# Mutating a minibinder against a GIY-YIG domain-containing protein

The target was a GIY-YIG domain-containing protein from Paracoccaceae.

Target sequence: METYRGVEITDSYFTGHPSMIFSTLVRSISAICRFDRPVYLYYIGVASGYNHYSALARRIDQKKLEYQTTRMNLIYQSSSERNTRKLEADLVDHFQYIKADDRVWNSTGGGGGRRGSGPLFYLYLATSHAF

Starting binder: SIQVGLAAVLDENRDRIQELAEQNPDFLQKAPSVVRALRNGDDSPEAREQVEELFGMLPEDLQEEVRRRSQ

Modelled complex:
Amino acid sequence: METYRGVEITDSYFTGHPSMIFSTLVRSISAICRFDRPVYLYYIGVASGYNHYSALARRIDQKKLEYQTTRMNLIYQSSSERNTRKLEADLVDHFQYIKADDRVWNSTGGGGGRRGSGPLFYLYLATSHAF
Amino acid sequence: SIQVGLAAVLDENRDRIQELAEQNPDFLQKAPSVVRALRNGDDSPEAREQVEELFGMLPEDLQEEVRRRSQ
Repeated sequence: METYRGVEITDSYFTGHPSMIFSTLVRSISAICRFDRPVYLYYIGVASGYNHYSALARRIDQKKLEYQTTRMNLIYQSSSERNTRKLEADLVDHFQYIKADDRVWNSTGGGGGRRGSGPLFYLYLATSHAF
Repeated sequence: SIQVGLAAVLDENRDRIQELAEQNPDFLQKAPSVVRALRNGDDSPEAREQVEELFGMLPEDLQEEVRRRSQ
């Protein structure tokens, strides 16, 4: 597991159209939040940049302060902001309303974020682990 | 209305709804946008169609509860 800016990071992710990948992303997030090290808080978000290091750098710093994030999990990448934002909104609504998981700390309603400039858009899962 | 009844049933039967989402890929994929439409009061023809489609995926006893709550 690589460490970047003081948190563990992953560097593998899924790609594809939201209609084809959504169930896979739900399963991936569920697995990350379920096993081995108890996750007590998580946040689903979007960042943009030329690669995942540049895209996530500010997000890592912010989430460390806001949520004591210990791992930044890459979930999805696309060149389409629309697709990435749709997945963010649908995933947040899924975990907040369908799963009713009170560990997800996104604002109610999620999604609707303002513009990133690209060229790549990343969906990430910031997790806070109990020690 | 069906929107009101569906929102209530989805909220009050979370264990069964989670089980349905695990067993039915179409339900899993379509439910988040319907929940969002219900929460936002979206009454467009497109939202109504999505609501009716999701309603039709429910087990019959939950469909009856939706109808009862919609009166």

All structures and binding effects described here were computed, not measured.

## Trial 1: E22D

Once E22D was in the sequence, predicted affinity was about unchanged. Neither version settled into a credible pose on the target, so we had no contacts to compare for this shorter acid in the binder's second helix. The starting design remained the template, our name for the best design so far.

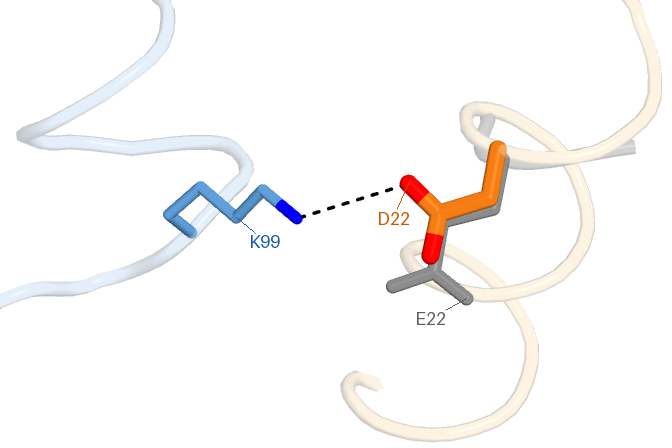
E22D near target K99, with the old side chain in gray, the new one in orange and target residues in blue. Only one of the repeated predictions is pictured each time, with dashes for its possible hydrogen bonds; the text follows the consensus of the predictions, so the two can differ.

## Trial 2: Q18S/Q29Y/E65A

When Q18S/Q29Y/E65A was introduced, predicted binding improved, and a well-defined pose appeared. In the binder's second helix, S18 hydrogen-bonded to target K99. In the third, Y29 lay against target P18, S19 and F22, a patch that plausibly suited an aromatic ring better than glutamine. A65, in the fifth, made no lasting contact. We could not divide the credit, and all three entered the template.

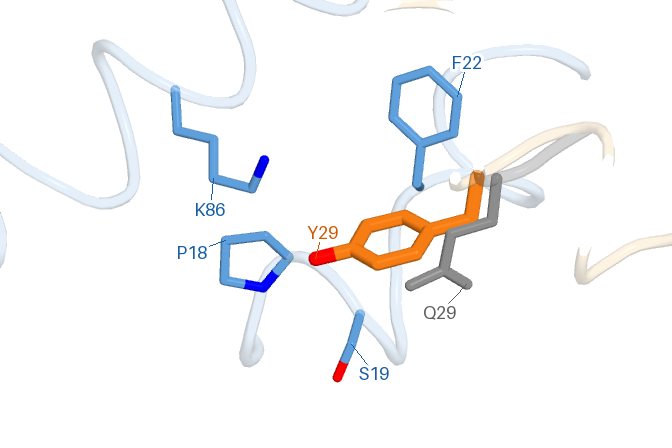
Q29Y with target P18, S19, F22 and K86.

## Trial 3: I17K/A31Y/S33R/R36K

Predicted binding strength for I17K/A31Y/S33R/R36K seemed far lower than for the template, and the pose became uncertain. Binder I17 had rested on target I98, with A31 grazing it, while S33 brushed target D90. Binder R36 had formed salt bridges with target D90 and D93 and a hydrogen bond to the A89 backbone. Charge or bulk beside hydrophobic I98 could have hurt, as could disturbing the arginine's network.

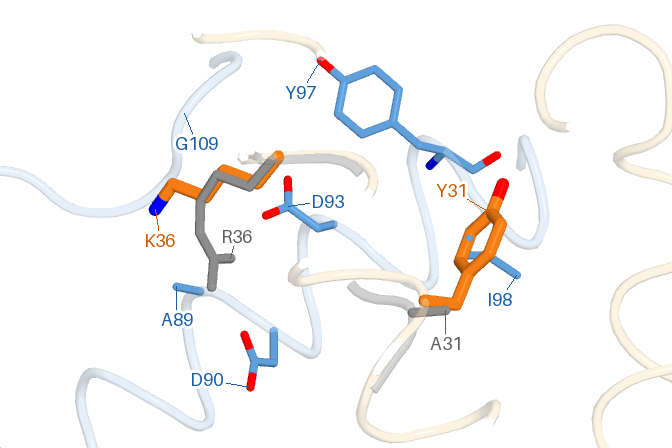
R36K and A31Y overlaid on the template's pose, with target A89, D90, D93, Y97 and I98.

## Trial 4: S18W/L28I/Y29W/R39V

The binder bearing S18W/L28I/Y29W/R39V was predicted to stick far worse than the template, with no reliable placement. Tryptophan removed the serine hydroxyl that had bonded to target K99, and valine could not replace R39's salt bridge to target D93. The other two mutations reshaped side chains nestled against target F22. Any of the four might have contributed.

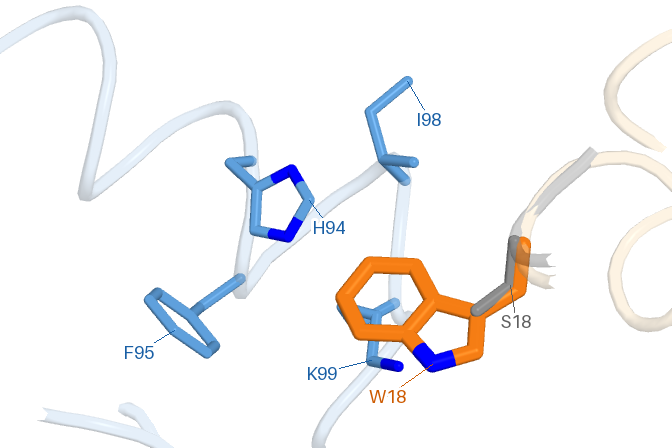
S18W overlaid on the template's pose, with target H94, F95, I98 and K99.

## Trial 5: S33H

For S33H, the computed verdict was much weaker binding. The serine, in the binder's third helix, had only skimmed target D90, yet histidine alone left the model without a convincing pose. Perhaps the ring was too large for this spot: a light contact need not mean spare room.

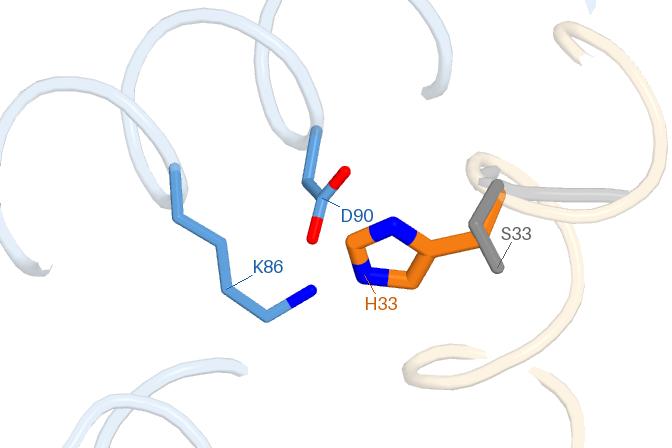
S33H overlaid on the template's pose, with target K86 and D90.

## Trial 6: E22V/L28V/Y29R/P32Q

With E22V/L28V/Y29R/P32Q in place, the template was predicted to be the better binder by far, and the variant had no dependable pose. Binder E22 had paired with target K99, which valine could not do. Binder L28, Y29 and P32 had all pressed against target F22, with L28 also reaching S23 and V26, and P32 reaching D90 and H94. Shrinking one and making two more polar may have dismantled that cluster.

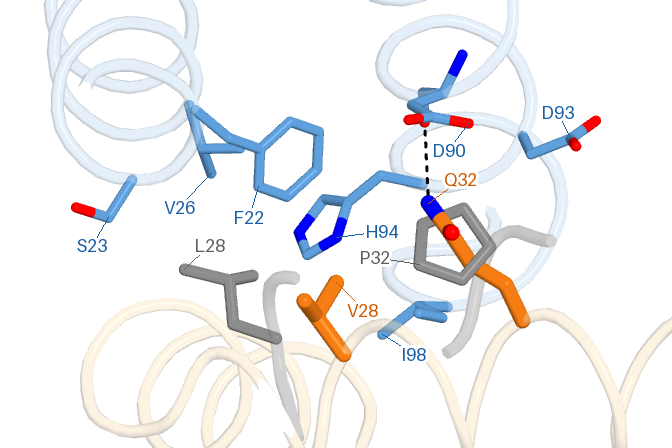
P32Q and L28V with target F22, S23, V26, D90, D93 and H94.

## Trial 7: V35A

Once V35A was made, expected affinity stayed about level. In the third helix, alanine gave up the valine's packing on target Y97. Elsewhere, binder P32 and R36 gained packing against target D93, while I17 lost its packing on target I98. These changes may have offset one another, and the template kept its valine.

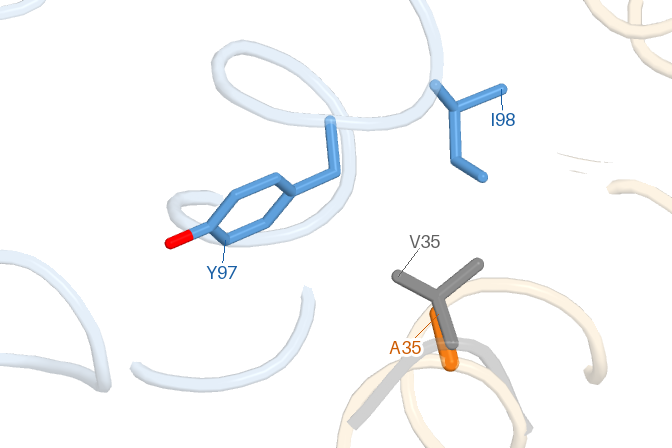
V35A with target Y97 and I98.

## Trial 8: R14M/R36K/R39Y

When R14M/R36K/R39Y was introduced, modelled binding weakened sharply and no clear pose remained. Binder R14 had leaned on target A100, while R36 and R39 had engaged the acidic patch at target D90 and D93. Losing two positive charges and altering the third probably made a poorer match, though the effects could not be separated.

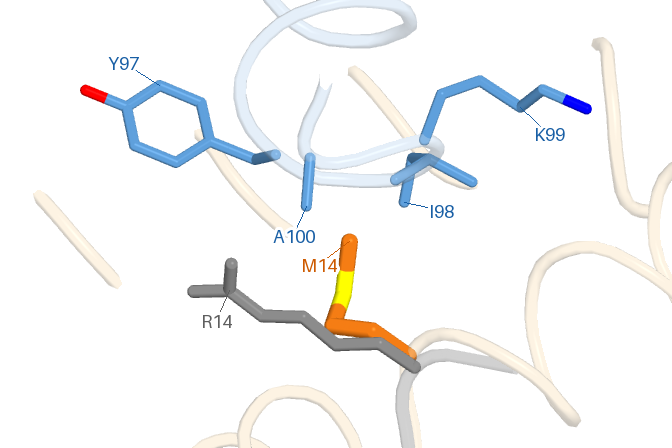
R14M overlaid on the template's pose, with target Y97, I98, K99 and A100.

## Trial 9: Y29P/N40R/A65E

Computed binding for Y29P/N40R/A65E seemed far weaker than for the template, and its placement was unresolved. Binder N40 and A65 had made no persistent contacts, so suspicion fell on position 29. Proline removed the ring covering target P18, S19 and F22 and might have distorted the helix, but it was not tested alone.

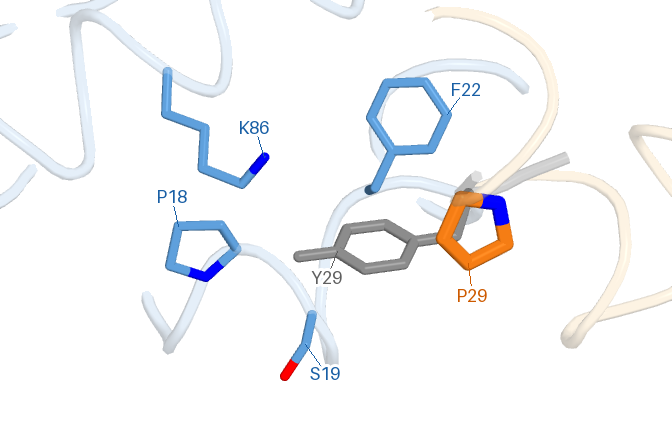
Y29P with target P18, S19, F22 and K86.

## Trial 10: V35S

The binder bearing V35S was predicted to hold the target better than the template, and it took over that role. Where valine had packed on target Y97, serine only brushed Y97 and I98. Binder P32 and R36 gained packing on target D93, and I17 loosened from I98. Alanine had caused the same shifts without a gain, so the contacts did not explain serine's advantage.

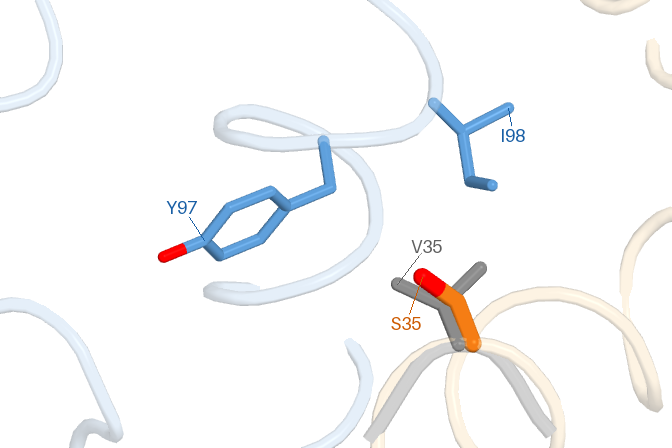
V35S with target Y97 and I98.

## Trial 11: I17M/A21K/Y29H

For I17M/A21K/Y29H, the prediction was a steep drop in binding, with no trustworthy pose. In the second helix, I17 had lightly touched target I98, and A21 had had no regular partner. Histidine at 29 offered a smaller, more polar ring to target P18, S19 and F22. That may have mattered, as might a new lysine on the helix facing target K99.

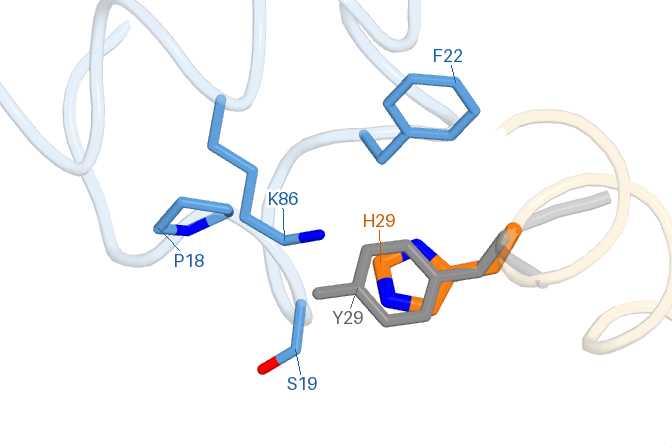
Y29H overlaid on the template's pose, with target P18, S19, F22 and K86.

## Trial 12: E22D

With E22D, the template was outperformed in predicted binding, and the mutation was carried forward. Aspartate kept the salt bridge to target K99, and binder R36 gained packing on target A89. The shorter acid may have let the binder seat more snugly. The same mutation had made no clear difference in the first trial, perhaps because there had been no settled interface to refine.

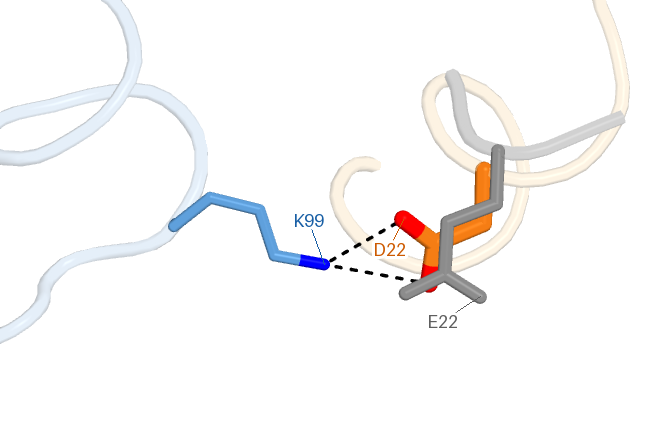
E22D with target K99.

## Trial 13: I17L/Y29S/R36E/R39K

Once I17L/Y29S/R36E/R39K was in the sequence, predicted affinity was far lower and the pose was in doubt. Glutamate put a negative charge where R36 had bridged target D90 and D93, making repulsion likely. Serine also stripped away the ring at 29, while the mutations at 17 and 39 altered side chains that had met target I98 and D93, respectively. No single cause was isolated.

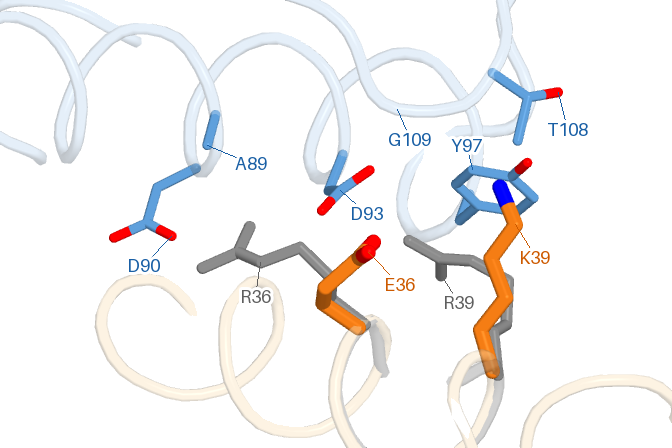
R36E and R39K overlaid on the template's pose, with target A89, D90, D93 and Y97.

## Trial 14: L10F/A21S/N40E/R69L

When L10F/A21S/N40E/R69L was introduced, modelled binding improved, and all four joined the template. In the first helix, F10 packed on target I98, where leucine had made no stable contact, and binder I17 regained its packing there. Binder S21 added a light touch on target K99 to those on H94 and I98, E40 grazed target G109, and L69 stayed out of the interface. Better burial of I98 was a plausible but unproven explanation.

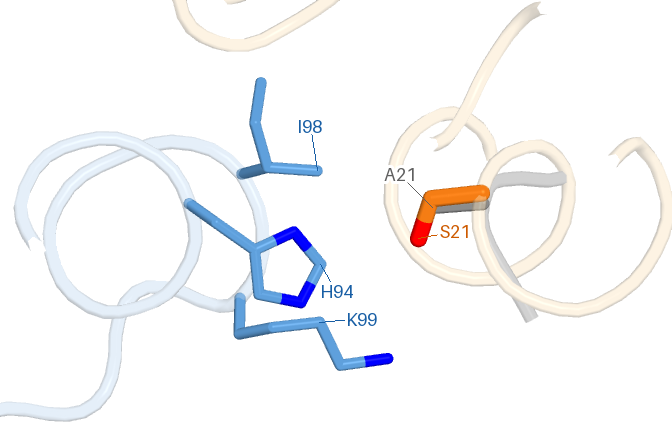
A21S with target H94, I98 and K99.

## Trial 15: Q71N

Predicted binding strength for Q71N seemed level with the template, which we kept. Neither amide at the binder's tail engaged the target. Binder R14 lost a hydrogen bond to the backbone of target Y97, with no evident cost.

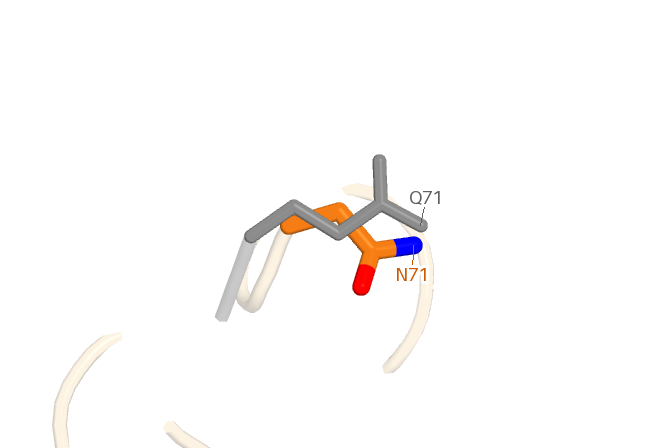
Q71N, with no target residue close enough to be drawn.

## Trial 16: R36K

The binder bearing R36K was predicted to stick far worse than the template. Arginine had bridged target D90 and D93, packed on A89 and D93, and hydrogen-bonded to the A89 backbone. Lysine merely grazed D93. Charge alone was evidently not enough, probably because arginine's broad guanidinium group can hold several partners at once. This mutation may also have contributed to the losses in trials 3 and 8.

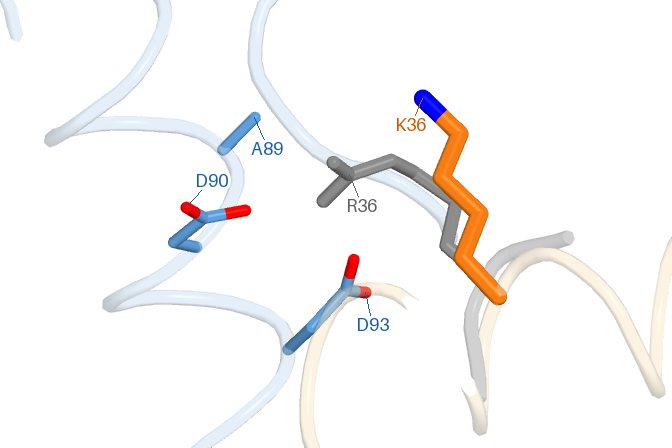
R36K with target A89, D90 and D93.

## What the predictions favored

The best design came from trial 14 and carried L10F/Q18S/A21S/E22D/Q29Y/V35S/N40E/E65A/R69L. It had a well-defined modelled interface and was predicted to bind far better than the start.

Final binder: SIQVGLAAVFDENRDRISELSDQNPDFLYKAPSVSRALREGDDSPEAREQVEELFGMLPEDLQEAVRRLSQ

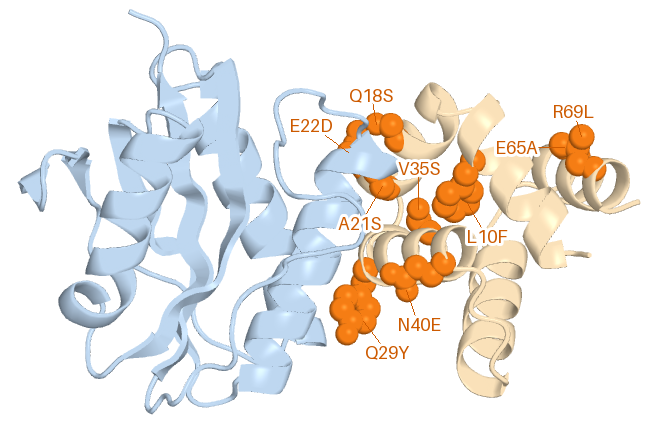
The final complex, with the target in pale blue, the binder in pale orange and side chains that differ from the start as orange spheres.

The predictions favored an interface carried mainly by the binder's second and third helices. The clearest requirement was arginine at 36, facing target D90 and D93, with R39 also pairing with D93 and resting on Y97. Target K99 was met by a short acid at binder position 22 and a serine hydroxyl at 18, while binder R14 reached the backbone of target Y97.

Two hydrophobic spots completed the site: binder L28, Y29 and P32 surrounded target F22, and binder F10, I17 and A31 covered target I98. Support for these came from contacts and grouped mutations, so it was less direct. Serine was preferred at binder positions 33 and 35.

The predictions argued most directly against lysine at 36 and histidine at 33. With less certainty, they also discouraged an acid at 36, replacing R39, or disturbing the binder's cluster around target F22.